User: An arginine stands in a loop of this target, an ATP-dependent zinc protease from Nevskiaceae, facing a nanobody. What can edits to that nanobody teach us about the site?

The target, possibly one domain of the protein: MVLPALGWREWVSLPGLGIRQIKAKVDTGARTSAIHAVRIERPSPKRVRFAVRPLQKSTEEIWCEAELIDERWVSDSGGHRELRPVIHTPLILGPHRWQIEVTLTARDNMLFRMLLGRTALEDRYVVDPAASFLMGKRK

The starting nanobody: QVQLVESGGGLVRTGGSLRLSCAASGSSSDFANFKWYRQAPGLQREWIATIQPYGYVSYASSVEGRFTGSRENEETVYLYLNNLEPEDTAVYYCEVFPADTTDVYWGQGTQVTVSS

Structure prediction before any mutation:
Amino acid sequence: MVLPALGWREWVSLPGLGIRQIKAKVDTGARTSAIHAVRIERPSPKRVRFAVRPLQKSTEEIWCEAELIDERWVSDSGGHRELRPVIHTPLILGPHRWQIEVTLTARDNMLFRMLLGRTALEDRYVVDPAASFLMGKRK
Amino acid sequence: QVQLVESGGGLVRTGGSLRLSCAASGSSSDFANFKWYRQAPGLQREWIATIQPYGYVSYASSVEGRFTGSRENEETVYLYLNNLEPEDTAVYYCEVFPADTTDVYWGQGTQVTVSS
Repeated sequence: MVLPALGWREWVSLPGLGIRQIKAKVDTGARTSAIHAVRIERPSPKRVRFAVRPLQKSTEEIWCEAELIDERWVSDSGGHRELRPVIHTPLILGPHRWQIEVTLTARDNMLFRMLLGRTALEDRYVVDPAASFLMGKRK
Repeated sequence: QVQLVESGGGLVRTGGSLRLSCAASGSSSDFANFKWYRQAPGLQREWIATIQPYGYVSYASSVEGRFTGSRENEETVYLYLNNLEPEDTAVYYCEVFPADTTDVYWGQGTQVTVSS
């Protein structure tokens, strides 16, 4: 079976979070996907509420809620550890829709609000490191 | 299939106010966010507000403090335009994004014209 190709960055939708478009970097160095949240709140032990700015040049904030599936220590490239909430949420990428596991990080990534890790991509895509937005342009 | 109807536009003098409405129909009440855009002659369409189901509203800096968005129910939102100026003259569009698709639905727009 021939797997479709992704560019090193793609537009995705997170319909369960009310996010129509967010630019994601494909990060094969990471196991689990991540979303940058400008604020993270715990209204209860099993719920997380967080704000995302999906578009880098916009002040639009989208408040999201999800069930807290887990909390996970994650190390960055500088060796700093962060305890991150973990959620499950549907992802739409091109014509495909599936559930992914995503960590929520408070650490700012100025260029990308979302990273796609290996568990989101394995057995689904190959990556063309020279291409961008193969699955569609921002609408 | 979703249908959107914007209304409430018209001609108003500088300093005036209008209330725009956007009503969605044709599907379940499973709409996540409503967004308001406007397009002035010769310019690109500009995002101005996003109204979430939980009552949160985000605004573009160009309208913050003058425009107020609100959500009446799952299918209807309003945009209150206050202290209108001639540069607010545009066609105002509503956009909705159902929770279960990536399809985007737009209304036909409602004209707002601000005279001096």

Advisor: That arginine is target Arg20, numbering each chain sequentially rather than by an antibody scheme. It forms a salt bridge with binder Glu95 and touches Phe97 and Val104, all in CDR3. Elsewhere, the binder's CDR2, helped by Lys35 and framework Trp47, meets the target stretch from Thr59 to Trp63. Every structure and outcome here is computed, with no experiment behind it. Each mutant is built on the running best and compared with it.

User: What does Ser58→Glu do in the binder's CDR2?

Advisor: It is computed to be unfavorable. Ser58 hydrogen-bonds to the backbone of target Glu61, whereas the mutant has no reliable placement on the target. Glutamate may be too long for that bond, and its charge could clash with target Glu60 and Glu61. The starting design remains the running best.

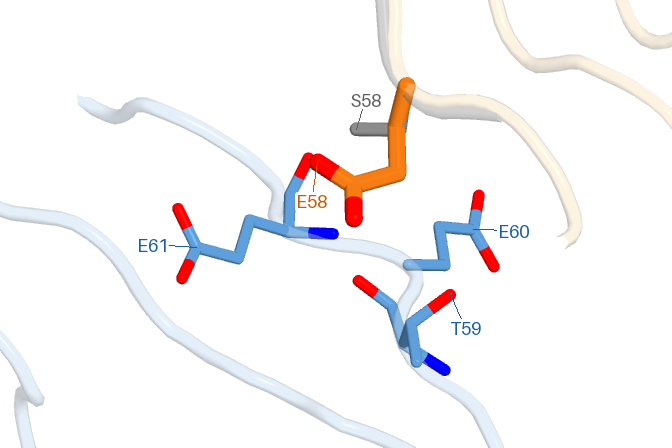
Ser58→Glu is overlaid on the earlier pose by target Thr59, Glu60 and Glu61, with the old side chain gray, the new one orange and target residues blue. In every panel, a dashed line is a polar contact in that particular model; some don't hold up in repeat predictions, and the text doesn't count them.

User: And Phe97→Pro, in CDR3?

Advisor: The predicted effect is negative, so Phe97 stays. Its ring rests against target Pro15, Gly18, Ile19 and Arg20, and with proline the binding position becomes uncertain. Losing a broad aromatic surface over that patch is a plausible cause.

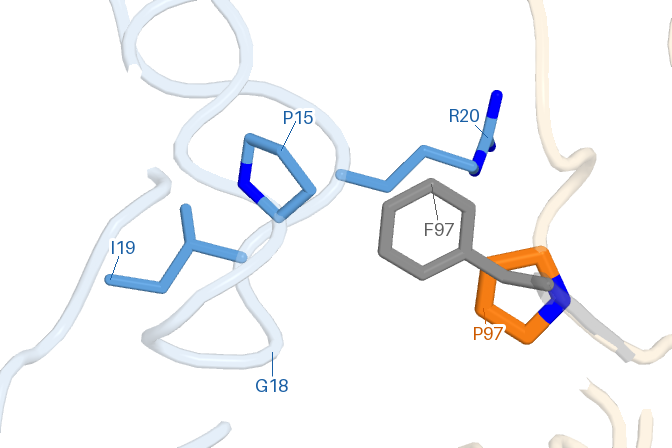
Phe97→Pro is overlaid on the earlier pose beside target Pro15, Gly18, Ile19 and Arg20.

User: How does Gln52→Tyr fare in CDR2?

Advisor: It is predicted to destabilize the complex and is dropped. Gln52 lies against target Ile62 and hydrogen-bonds to the backbone of target Trp63. No dependable pose emerges for tyrosine, whose stiff ring probably cannot reach the strand's backbone as a flexible amide does.

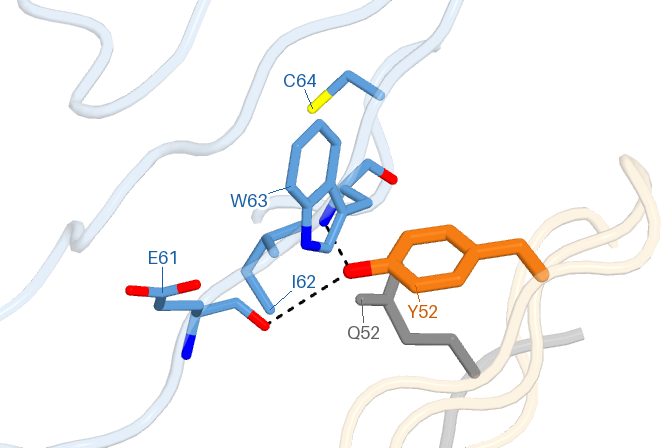
Gln52→Tyr is shown with target Glu61, Ile62, Trp63 and Cys64.

User: What about its neighbor, Pro53→Arg?

Advisor: This is computed to be strongly favorable, and the mutant becomes the running best. Neither proline nor arginine keeps a consistent contact with the target, and binder Phe97 even loses its contact with target Gly18, so the contacts don't explain the gain. Replacing proline might let CDR2 settle differently, but that is conjecture.

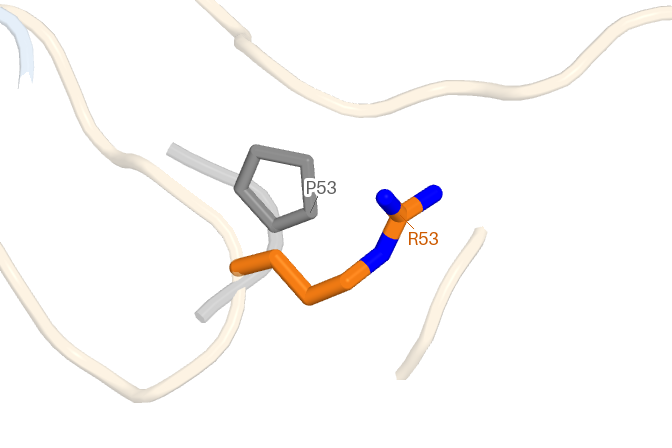
Pro53→Arg is shown with no target residue near enough to draw.

User: What happens with Thr101→Glu in CDR3?

Advisor: The predicted effect is positive, and the edit joins Arg53 in the running best. Thr101 only grazes target Pro15 and Arg97, while Glu101 hydrogen-bonds to that arginine through its own backbone. Binder Ala99 gains a backbone bond to target Arg97 too, and binder Glu95 now nestles against target Arg20. Since the new bonds use the binder's main chain, a better-seated loop seems a likelier cause than charge pairing.

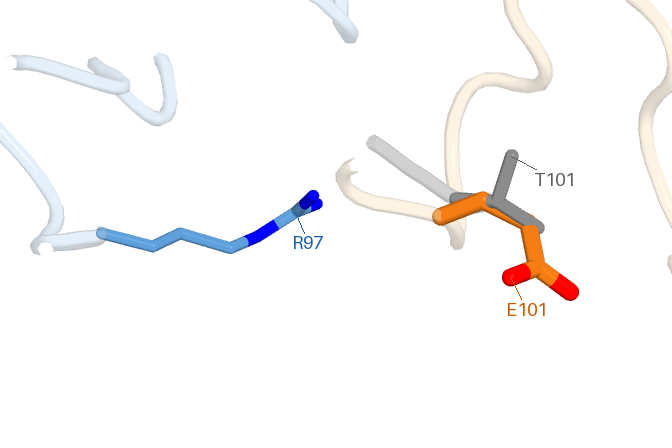
Thr101→Glu is shown beside target Arg97.

User: What does the binder's Phe97→Leu do?

Advisor: It is predicted to destabilize the complex severely and is discarded. In the running best, Phe97 covers target Ser13, Pro15, Ile19 and Arg20, but the leucine mutant cannot be placed with confidence. Leucine is still hydrophobic, which suggests that the patch needs the size or flatness of the ring as well.

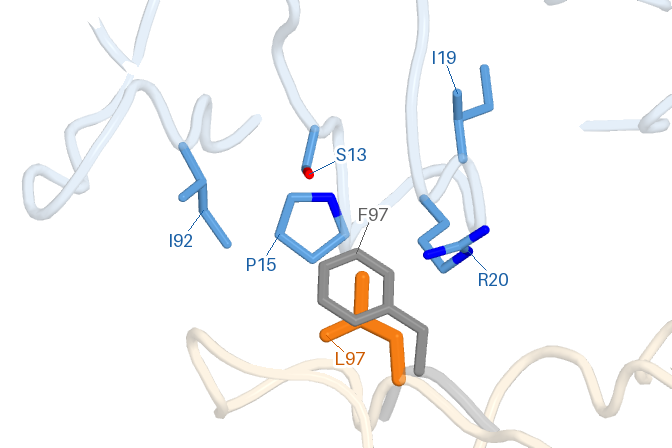
Phe97→Leu is shown among target Ser13, Pro15, Ile19, Arg20 and Ile92.

User: And Pro98→Gly, next along CDR3?

Advisor: The predicted effect is strongly negative, so proline is retained. Pro98 merely brushes target Pro15, yet the glycine mutant has no trustworthy pose. So slight a contact hardly accounts for that. Proline restricts the backbone and glycine frees it, so Pro98 may hold the loop in a shape that presents binder Phe97 to the target.

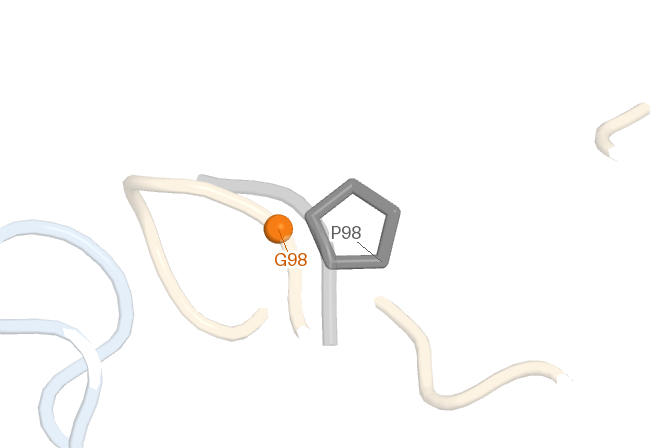
Pro98→Gly is overlaid on the earlier pose, with no target residue within drawing range.

User: How does Thr50→Tyr turn out in CDR2?

Advisor: It is computed to be highly unfavorable and is not kept. Thr50 both touches and hydrogen-bonds to target Glu60, and with tyrosine the arrangement of the complex is unresolved. Both residues have a hydroxyl, but tyrosine carries it much farther out, on a ring that would probably crowd the glutamate.

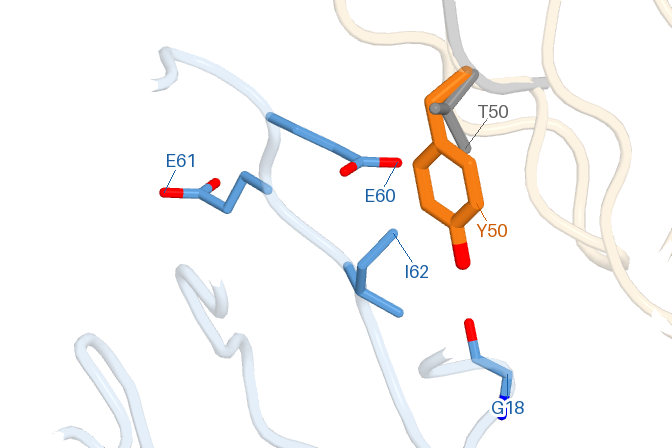
Thr50→Tyr is overlaid on the earlier pose near target Gly18, Glu60, Glu61 and Ile62.

User: What about Thr102→Gly in CDR3?

Advisor: This edit is predicted to stabilize the complex, and it enters the running best alongside Arg53 and Glu101. Thr102 leans on target Ile92, whereas glycine only skims target Ile92 and Arg97. Reduced contact doesn't explain an improvement. Perhaps glycine allows a backbone turn that branched threonine resists.

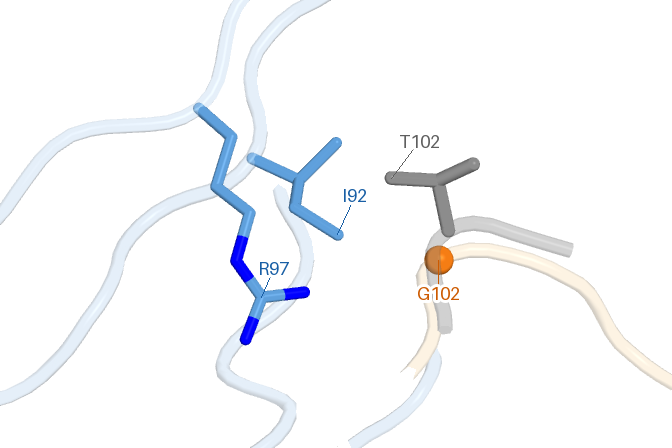
Thr102→Gly is shown with target Ile92 and Arg97.

User: And Val104→Ala, toward the end of that loop?

Advisor: The predicted effect is negative, and valine stays. Both side chains touch target Arg20, so the partner is unchanged. Alanine presumably covers less of the arginine, whose hydrocarbon stem offers a surface for nonpolar packing.

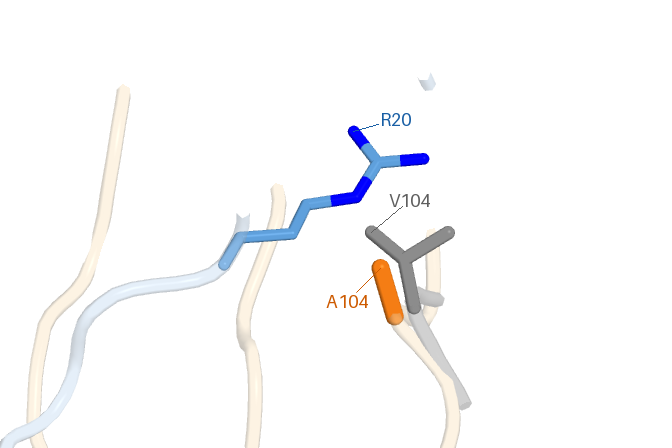
Val104→Ala is shown beside target Arg20.

User: What does Ser58→Gln do in the binder?

Advisor: It is computed to be very unfavorable and is set aside. Serine's bond to the backbone of target Glu61 gives way to a glutamine that bonds to the backbone of target Thr59 and lies against target Glu60. Binder Gln52 gains a bond to the Glu61 backbone, and binder Tyr54 reaches target Glu65. However, binder Trp47 and Tyr59 both lose their hold on target Thr59, and binder Asn33 loses its bond to target Gly18. The longer side chain appears to shift the interface even without a charge.

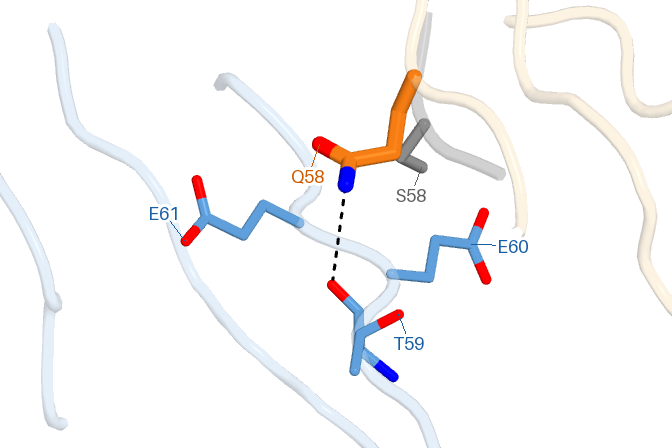
Ser58→Gln is shown with target Thr59, Glu60 and Glu61.

User: And Ser58→Thr at the same position?

Advisor: Threonine is predicted to destabilize the complex, so Ser58 remains. It touches target Glu61 but lacks serine's hydrogen bond to that residue's backbone, perhaps because the extra methyl turns the hydroxyl away. Together with glutamate and glutamine, this suggests a spot suited to a very small hydrogen-bond donor.

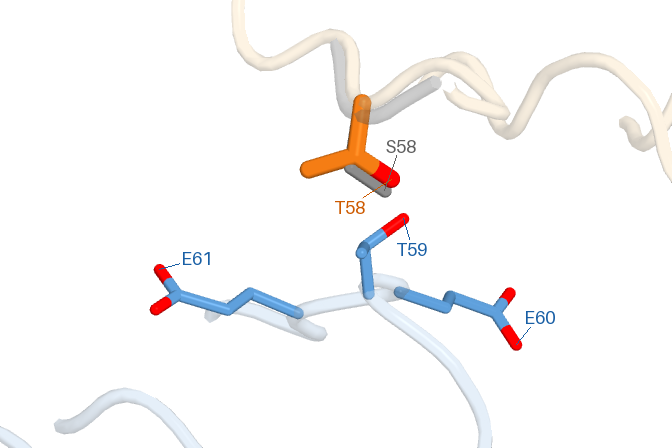
Ser58→Thr is shown beside target Thr59, Glu60 and Glu61.

User: How does the binder's Phe97→Ile fare?

Advisor: The predicted effect is sharply negative, and phenylalanine is kept. Its contacts with target Ser13, Pro15, Ile19 and Arg20 have no clear counterpart, because the mutant finds no convincing position. Proline, leucine and isoleucine all fall short, consistent with a need for a wide, flat ring, though no other aromatic is tested here.

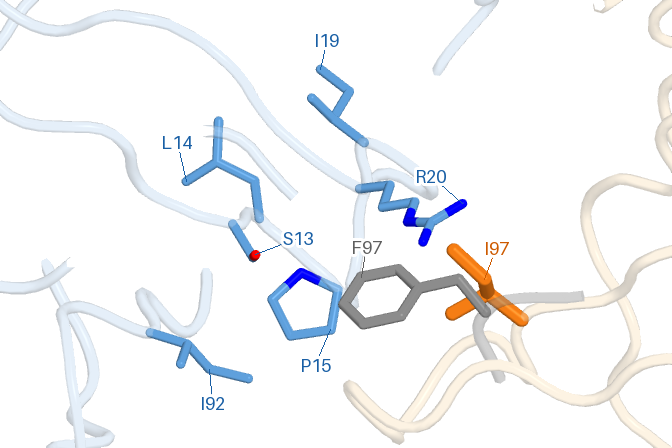
Phe97→Ile is shown among target Ser13, Leu14, Pro15, Ile19, Arg20 and Ile92.

User: What happens with Glu101→Gln in CDR3?

Advisor: It is computed to be about neutral, so the running best keeps Glu101. Glutamine makes the same hydrogen bond from its backbone to target Arg97. The negative charge therefore seems dispensable, even this close to an arginine.

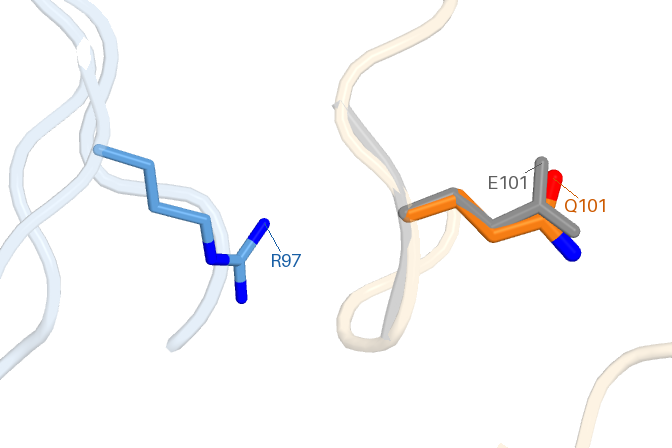
Glu101→Gln is shown beside target Arg97.

User: And Lys35→Ser, in CDR1?

Advisor: That is predicted to destabilize the complex greatly, and lysine stays. Lys35 forms a salt bridge with target Glu60, which serine scarcely reaches. Binder Tyr56 gains a hydrogen bond to target Glu61, but this evidently does not make up for the loss. Lysine's length and positive charge probably both matter.

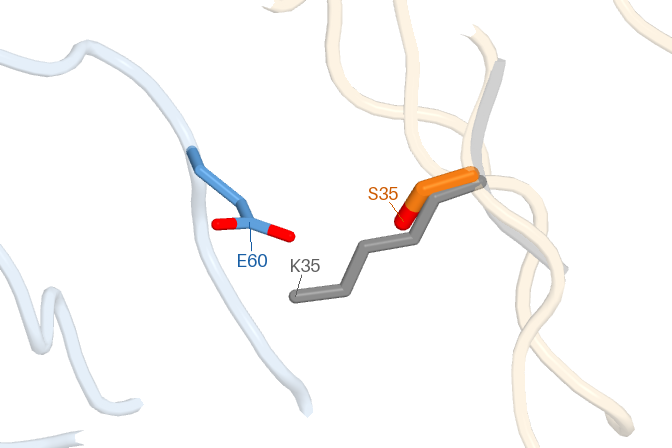
Lys35→Ser is shown with target Glu60.

User: Which design is best overall?

Advisor: The one carrying Pro53→Arg, Thr101→Glu and Thr102→Gly. It is computed to be far more favorable than the start, with a confidently modelled interface, though whether it really binds is unknown.

Its sequence is: QVQLVESGGGLVRTGGSLRLSCAASGSSSDFANFKWYRQAPGLQREWIATIQRYGYVSYASSVEGRFTGSRENEETVYLYLNNLEPEDTAVYYCEVFPADEGDVYWGQGTQVTVSS

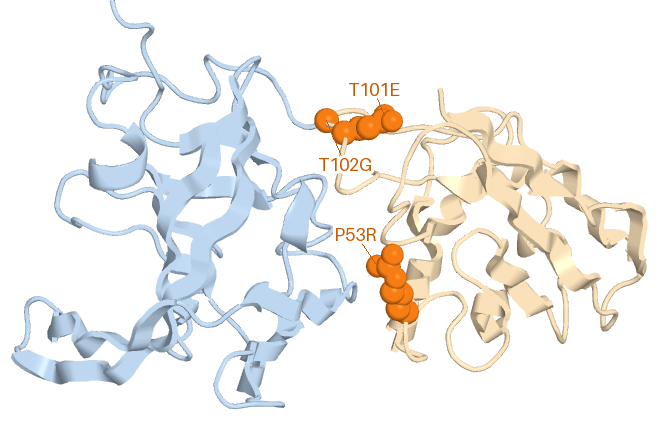
The final complex has the target in pale blue and the binder in pale orange, with side chains that differ from the start as orange spheres.

User: So what does this target want from a binder?

Advisor: The predictions favor an aromatic ring, binder Phe97, over target Ser13, Pro15, Ile19 and Arg20, with rigid Pro98 next to it. Target Arg20 also takes a salt bridge from binder Glu95, which no mutant tests, and nonpolar cover from Val104.

At target Glu60 they favor a long positive partner, binder Lys35, and a compact hydroxyl, binder Thr50. The target backbone at Glu61 and Trp63 suits the binder's small Ser58 and flexible Gln52. Target Arg97 is met by the CDR3 backbone, with glutamate or glutamine serving about equally at binder position 101. Arginine at binder position 53 and glycine at 102 are also favored, possibly through loop shape.

On the binder, the predictions argue against aliphatic replacements for Phe97, glycine at 98, tyrosine at 50 or 52, larger residues at 58, and shortening Lys35 or Val104.